# Fitting a minibinder to a PEP-utilising enzyme mobile domain

The surface this binder covers has three parts: a short stretch of strand, a glycine-rich loop, and a helix bearing both hydrophobic and charged side chains. It belongs to a PEP-utilising enzyme mobile domain-containing protein from the Patescibacteria group.

Target sequence: MQFKGISACPGKASGLVCIINHTDQFAHCTEENIVLLNQVKPNAALAKKVKAILAVHGGVTSHAAIVARENNKPAIVGLSEEILWKIKNGDMVEVDAEKGIVRKID

The starting design, a helical minibinder of 76 residues: SVEEAKRLMNEVLDKAVEAYRRGLLSDDRLYKEFDKTDERILKLNEEGDIEANAEGYIEIFEELKDFLEEYFRERQ

The two are predicted to dock like this:
């Protein structure tokens, strides 16, 4: 199962998904995580901590894209909301930000 | 060319990172121009990505580049 978005910063990473719907939840993410942002603006601390940044909606000039790029973190933006229904916290994903592809690993 | 489009996009996005470092991303004028650019890219991507639409990407990012150069010049 895979999802396509827009590459905001190239790179590849694999890790456990951490879904963020509100900034209070930044503490839920660890260095093992790939963060999935649901219309939440990341900060530099979050970007430095996680392996990659995924954002539902947004574009290449969005705050998430810029923060990821500033921190050299692989990032995909503009993902469809369907990813929120099909991926859960703790799912393993593989991110190819050059191709703009997120793949769920079963 | 696709390579020119990617180089231009990277150049312009590096300027966007500079705006972030200076704390300017909440500036309404900058935010509106970024939002306009993202909407244009989204519409263009309905027809294909940067590989398929290199000329469209170049046009859009040249305009954003001109805006950012003037924006930063005004703030010197």
């Amino acid at each position: 199962m895979q999802f396509k978005g827009i590459s905001a910063c190239p790179g590849k990473a694999s890790g456990l998904v951490c879904i963020i719907n509100h900034t209070d939840q930044f503490a839920h993410c660890t260095e093992e995580n790939i963060v999935l942002l649901n219309q939440v603006k990341p900060n530099a601390a979050l970007a430095k901590k996680v392996k990659a940044i995924l954002a539902v909606h947004g574009g290449v000039t969005s705050h998430a894209a810029i923060v990821a790029r500033e921190n050299n973190k692989p990032a995909i933006v503009g993902l469809s909301e369907e990813i929120l229904w099909k991926i859960k916290n703790g799912d393993m994903v593989e991110v190819d930000a050059e191709k703009g592809i997120v793949r769920k690993i079963d | 060319s696709v390579e020119e489009a990617k180089r231009l996009m990277n150049e312009v996005l590096d300027k966007a990172v500079e705006a972030y470092r200076r704390g300017l991303l909440s500036d309404d004028r900058l935010y509106k121009e970024f939002d306009k650019t993202d909407e244009r890219i989204l519409k263009l991507n309905e027809e294909g990505d940067i590989e398929a639409n290199a000329e469209g990407y170049i046009e859009i990012f040249e305009e954003l580049k001109d805006f950012l150069e003037e924006y930063f010049r005004e703030r010197q």

All structures and binding outcomes here are computed, not measured. Each variant is built on the running best and compared with it, and every substitution is in the binder.

## The charged side of the target's helix

Problem: Does the D14E variant lose affinity for the target?

Solution: No, predicted affinity is about the same. D14, in binder helix 1, forms a salt bridge with the target's R69, whereas the longer glutamate only grazes it. That bridge appears dispensable, but nothing is gained, so D14 stays.

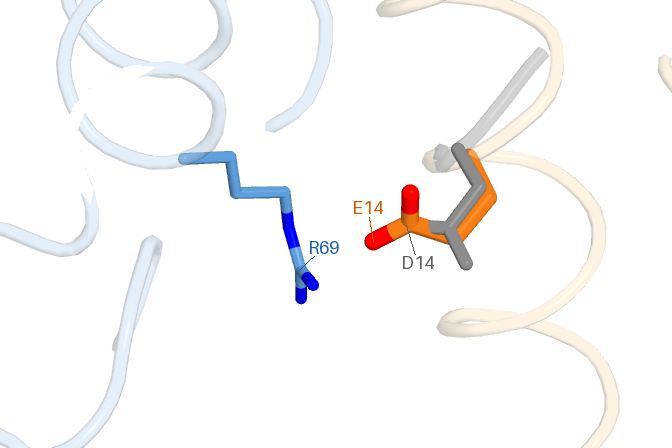
D14E beside the target's R69, with the old side chain gray, the new one orange and target residues blue. The close-ups each come from a single predicted structure, whose polar contacts are dashed; a bond that most other predictions lack is treated as absent in the text.

Problem: Predict the outcome of R21Y on complex formation with the target.

Solution: Complex formation is predicted to be disfavoured. R21, further along helix 1, rests against the target's E70 and forms a salt bridge with it. Tyrosine cannot supply that positive charge, and the variant has no reliable modelled pose.

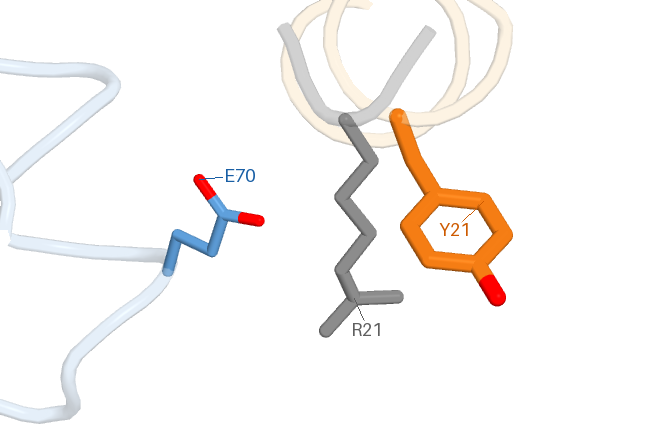
R21Y beside the target's E70.

Problem: If R21E were the only difference from the running best, would binding remain the same?

Solution: No, it is predicted to decrease, again without a dependable pose. Glutamate would likely turn attraction to the target's E70 into repulsion. R21 stays.

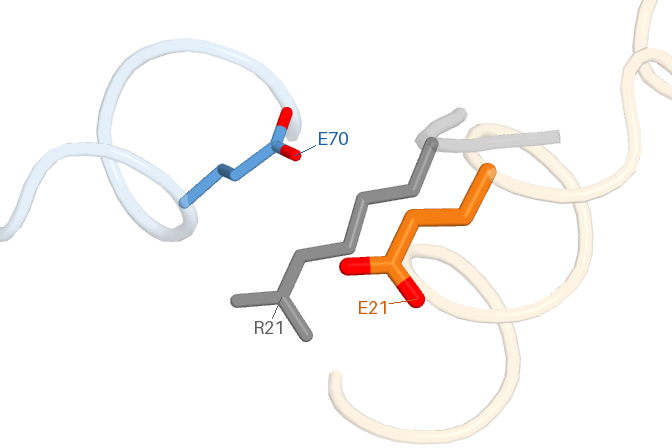
R21E next to the target's E70.

## The target's strand and the hydrophobic patch around V60

Problem: Does the N45F variant lose affinity for the target?

Solution: No, it gains predicted affinity. N45, in binder helix 2, only brushes the target's I6. Phenylalanine lies across target K4, G5 and I6, and the binder's L42 now meets target G58. A flat ring probably suits the backbone that G5 leaves exposed. This becomes the running best.

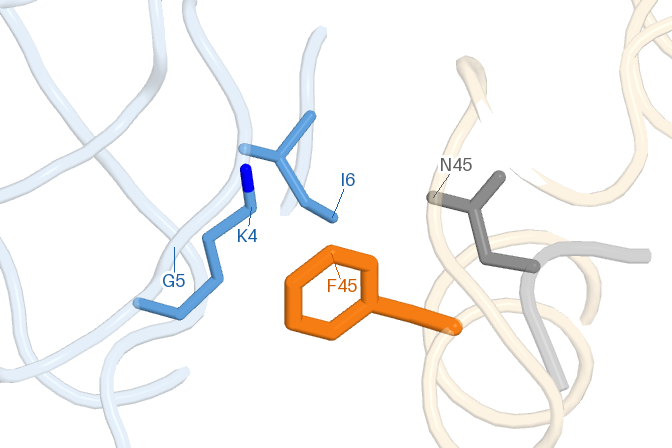
N45F with the target's K4, G5 and I6.

Problem: Predict the outcome of L13A on complex formation with the target.

Solution: Complex formation is predicted to be favoured. L13, in helix 1, touches the target's V60 and R69. Alanine keeps only R69, while the binder's L42 gains target G78. Less bulk may let the binder settle more snugly. L13A joins N45F in the running best.

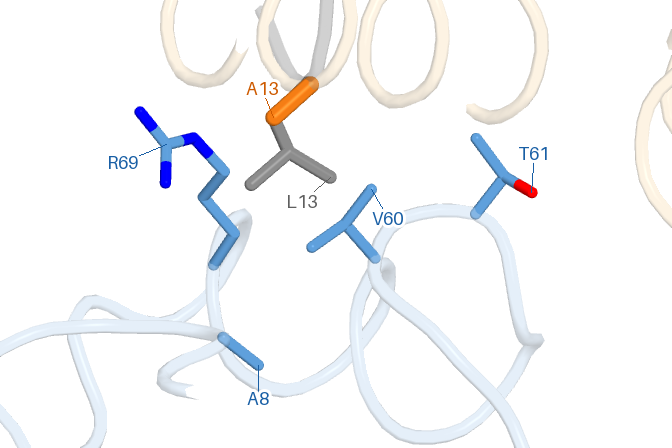
L13A among the target's A8, V60, T61 and R69.

Problem: If I41L+A52E+E62K were the only difference from the running best, would binding remain the same?

Solution: No, it is predicted to decrease. In helix 2, I41 skims the target's I6, and leucine skims both I6 and V60. Binder positions 52, in a loop, and 62, in helix 3, make no lasting target contact before or after. The contacts do not explain the loss, and the set is dropped.

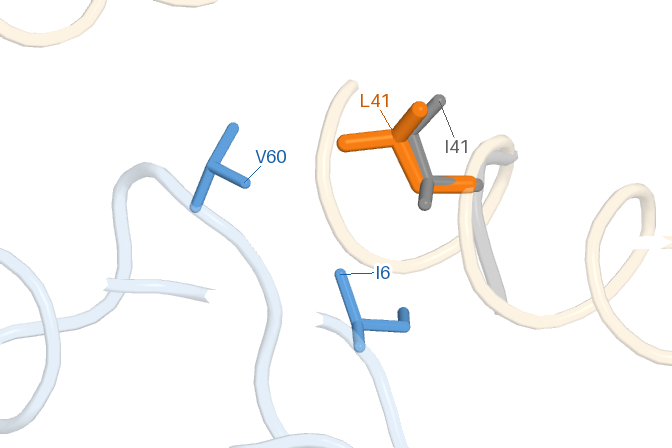
I41L with the target's I6 and V60.

Problem: Does the K15L+I41L+A52E variant lose affinity for the target?

Solution: No, predicted affinity is roughly preserved. L41 again grazes target I6 and V60, while binder positions 15 and 52 stay clear. The binder's D38 gains a hydrogen bond to the target's G59 backbone, and L42 reaches target H57. Compared with the previous variant, either omitting E62K or adding K15L could explain the recovery. The running best stands.

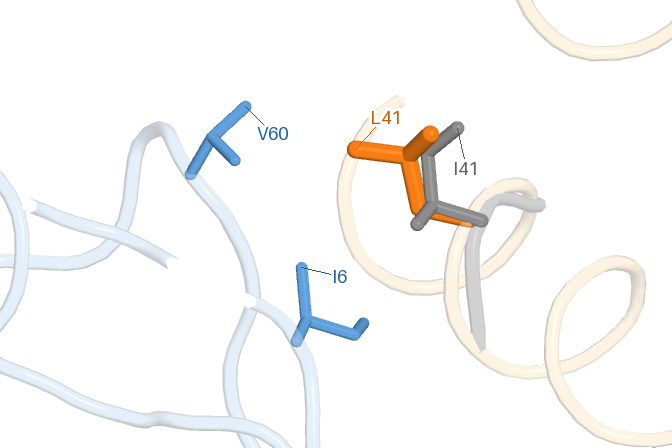
I41L near the target's I6 and V60.

## The target's glycine-rich loop and its flanks

Problem: Predict the outcome of D38L on complex formation with the target.

Solution: Complex formation is predicted to be strongly disfavoured, with no trustworthy pose. D38, in helix 2, nestles against the target's G59 and T61, hydrogen-bonding to the backbone of V60, T61 and S62 and to the T61 side chain. Leucine is similar in size but cannot accept hydrogen bonds, so it probably strands those polar groups.

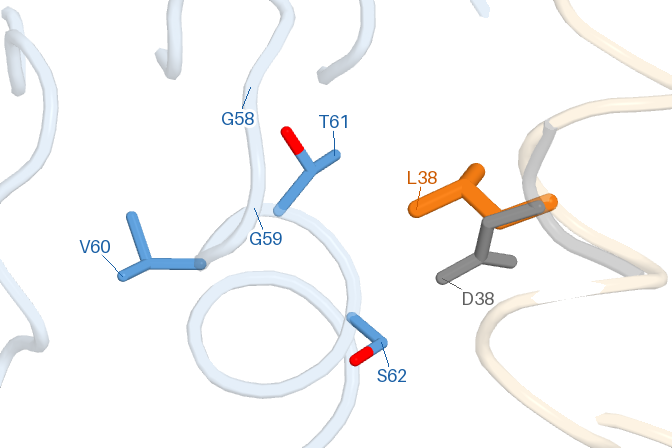
D38L at the target's loop, G58 to S62.

Problem: If A13W+V17R+D38Q were the only difference from the running best, would binding remain the same?

Solution: No, it is predicted to fall sharply, and no convincing pose emerges. Tryptophan adds bulk beside the target's R69. Arginine replaces a valine lying against target R69 and E70, and glutamine removes the charge that faces the loop. Any of these could be responsible, and none is kept.

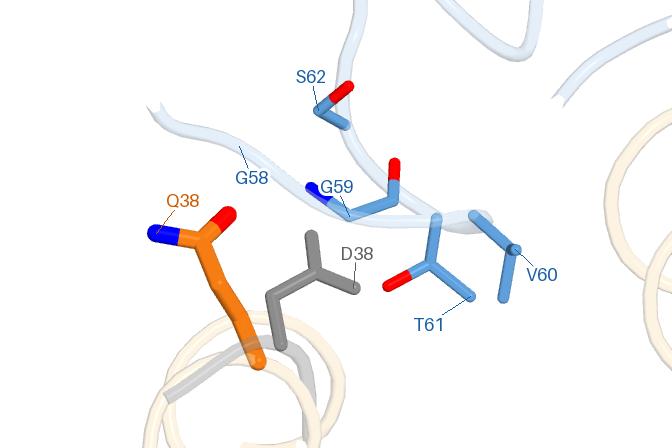
D38Q, laid onto the earlier design's pose, with the target's G58 to S62.

Problem: Does the F45L variant lose affinity for the target?

Solution: Yes, much predicted affinity is lost. Where the ring covers target K4, G5 and I6, leucine only brushes I6 and G78. The binder's F34 and D38 lose hydrogen bonds to target T61 and V60, respectively, and V17 leaves target E70. Hydrophobicity alone seems insufficient here.

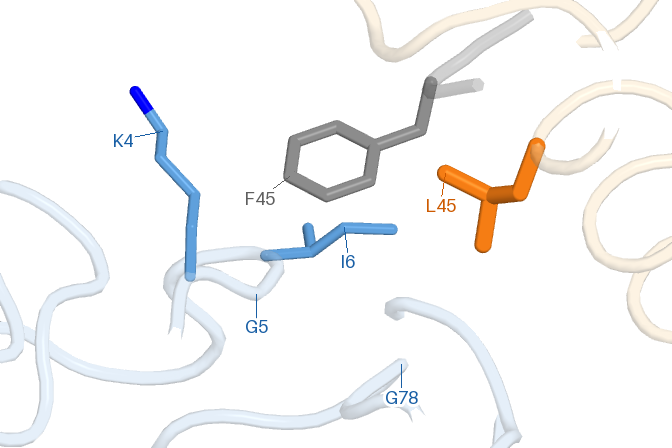
F45L with the target's K4, G5, I6 and G78.

Problem: Predict the outcome of R21P on complex formation with the target.

Solution: Complex formation is predicted to be heavily disfavoured, and the pose is uncertain. Like tyrosine and glutamate, proline forfeits the salt bridge to target E70. It may also distort helix 1, which would explain the larger loss.

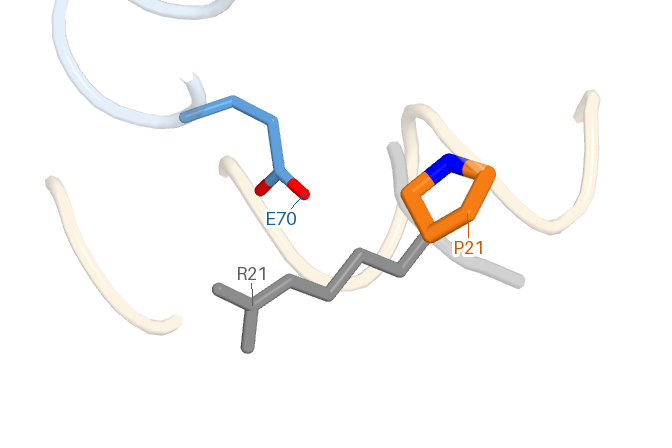
R21P beside the target's E70.

Problem: If Y20M+L42S+F45Q were the only difference from the running best, would binding remain the same?

Solution: No, a large decrease is predicted. In helix 1, methionine keeps Y20's contacts with target I66 and E70 but misses V67. Serine gives up L42's hold on target G58 and G78, and glutamine at 45 retains only I6. Hydrogen bonds from the binder's N10 to target R69 and F34 to target T61 also vanish. No single substitution can be blamed.

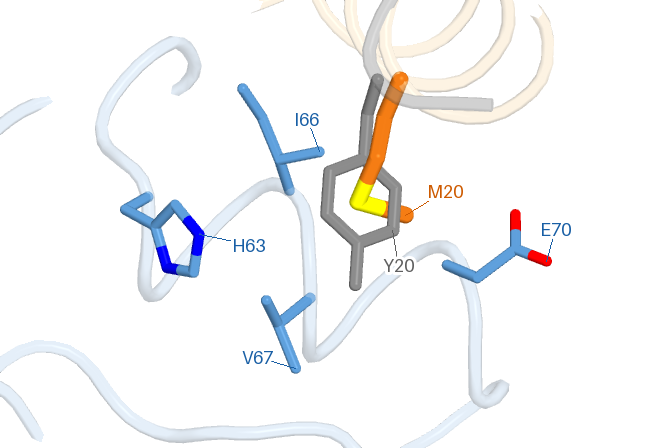
Y20M with the target's H63, I66, V67 and E70.

Problem: Does the L42P variant lose affinity for the target?

Solution: Yes, predicted affinity drops steeply. Leucine spans the target's G58 and G78, while proline scarcely reaches G58. The binder's D38 gains contact with target S62 but loses its bond to V60, and F34 loses its bond to T61. Proline may bend helix 2 and misalign these groups.

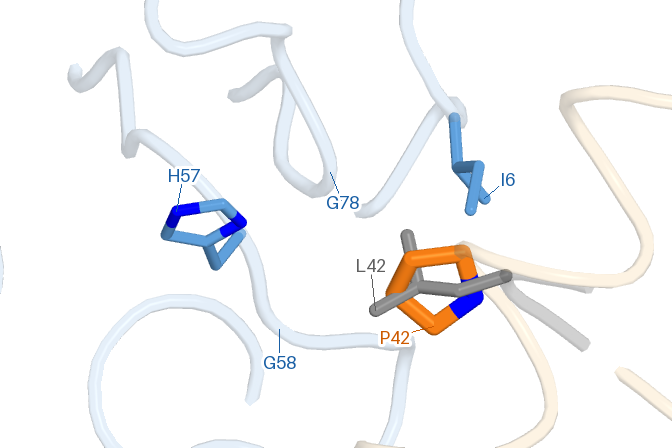
L42P among the target's I6, H57, G58 and G78.

Problem: Predict the outcome of F45E on complex formation with the target.

Solution: Complex formation is predicted to be strongly disfavoured. Glutamate makes no salt bridge with the target's nearby K4 and only grazes I6. Across the interface, binder N10, V17 and Y20 lose target R69, E70 and V67, respectively. Charge appears a poor replacement for the ring, so F45 stays.

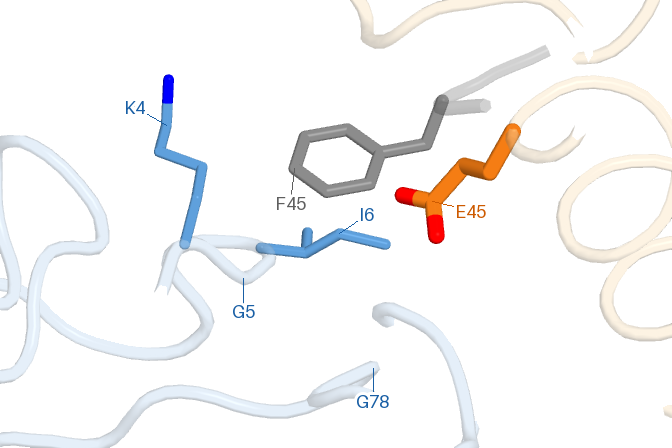
F45E with the target's K4, G5, I6 and G78.

## From the target's I6 across to I66

Problem: If Y31Q+I41L+L64A were the only difference from the running best, would binding remain the same?

Solution: No, it is predicted to increase greatly. Where I41 skims target I6, L41 now sits firmly against I6, G59 and V60. The binder's V17 also gains target I66. Position 31, in helix 2, has no lasting target contact either way, and L64A, in helix 3, removes a faint one with target T61.

Earlier variants containing I41L brought no gain, so its companions may help it seat, though none is tested alone. All three enter the running best.

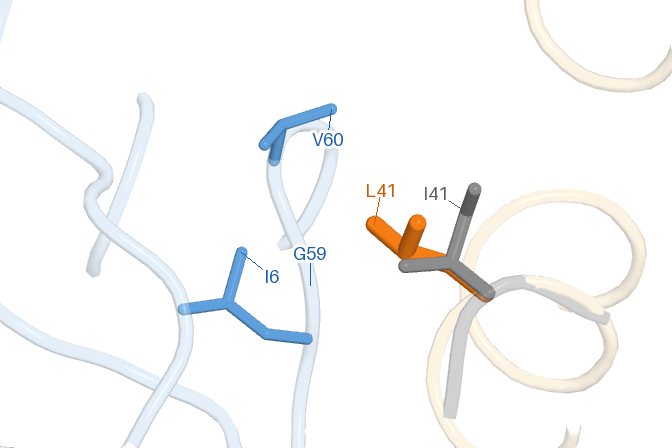
I41L with the target's I6, G59 and V60.

Problem: Does the F45V variant lose affinity for the target?

Solution: Yes, the predicted loss is large. Valine keeps target I6 but not K4 or G5. Binder Y20, F34 and L41 lose target V67, I66 and V60, respectively, and a new salt bridge from binder E51 to target K4 does not compensate. Again, the ring's breadth seems to matter.

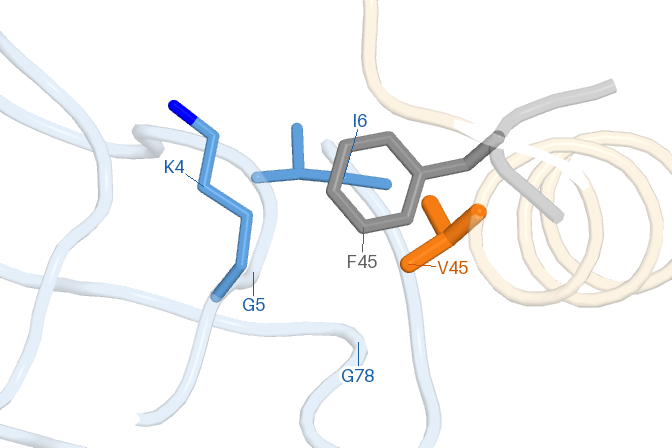
F45V with the target's K4, G5, I6 and G78.

Problem: Predict the outcome of A16V on complex formation with the target.

Solution: Complex formation is predicted to be strongly disfavoured. A16, in helix 1, touches the target's I66, and valine reaches T61 too. But binder V17, Y20 and F34 lose target E70, V67 and I66, respectively. The extra bulk probably wedges the surfaces apart, so A16 stays.

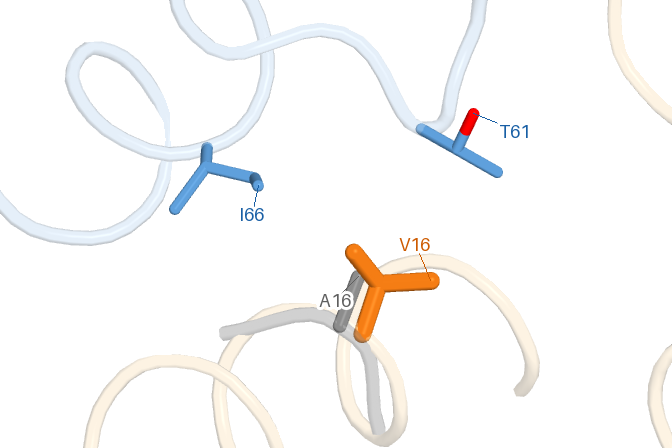
A16V beside the target's T61 and I66.

Problem: If D38Y were the only difference from the running best, would binding remain the same?

Solution: No, it is predicted to fall sharply, leaving no credible pose. Tyrosine is probably too large for the target's loop, and its hydroxyl is unlikely to replace aspartate's hydrogen bonds to V60, T61 and S62.

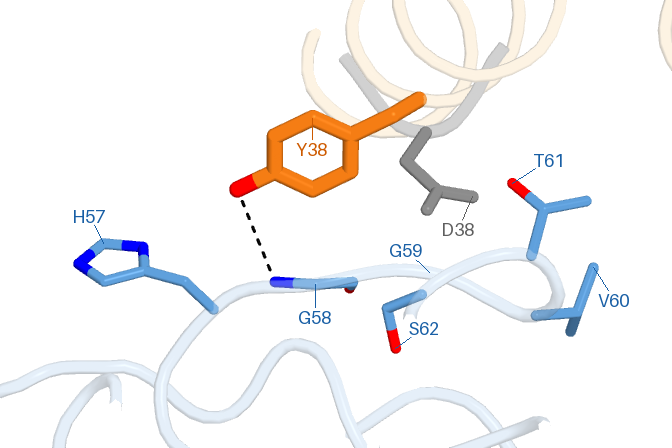
D38Y at the target's loop, H57 to S62.

Problem: Does the L25D variant lose affinity for the target?

Solution: Yes, predicted affinity is lost. L25, in the loop after helix 1, leans on the target's I66. Aspartate makes no stable contact, and the binder's Y20 loses target V67 and E70. A charge likely suits this hydrophobic spot poorly, so L25 stays.

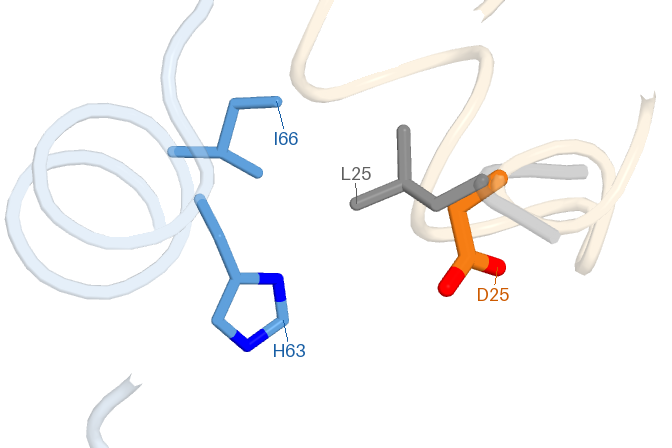
L25D with the target's H63 and I66.

## The whole interface

The overall best is L13A+Y31Q+I41L+N45F+L64A, predicted to bind far better than the start, with a confidently modelled interface.

Final sequence: SVEEAKRLMNEVADKAVEAYRRGLLSDDRLQKEFDKTDERLLKLFEEGDIEANAEGYIEIFEEAKDFLEEYFRERQ

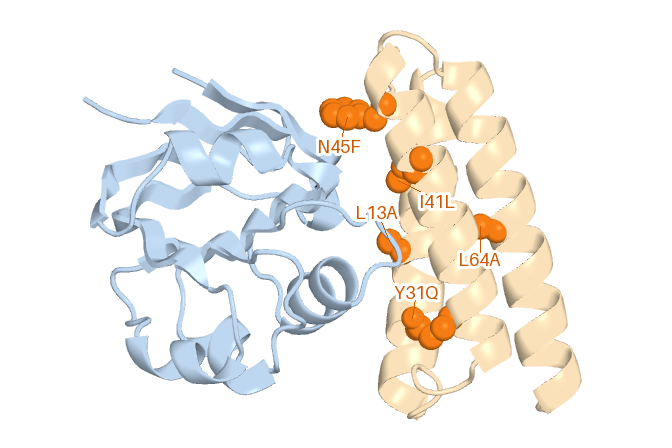
The final complex, with the target pale blue, the binder pale orange and side chains that differ from the start as orange spheres.

At the target's glycine-rich loop, the predictions favour a compact hydrogen-bond acceptor, the binder's D38, flanked by F34, L41 and L42. Over target K4, G5 and I6 they favour a broad aromatic ring, F45, with binder D49 pairing with K4 nearby.

Along the target's helix, they favour small side chains at binder positions 13 and 16, hydrophobic cover for target I66 from V17, Y20 and L25, and a positive R21 facing target E70. Binder N10 and D14 meet target R69, though position 14 tolerates glutamate.

The predictions argue against replacing D38 or R21, giving up the ring at 45, adding bulk at 13 or 16, placing a negative charge at 25, or putting proline in the contacting helices.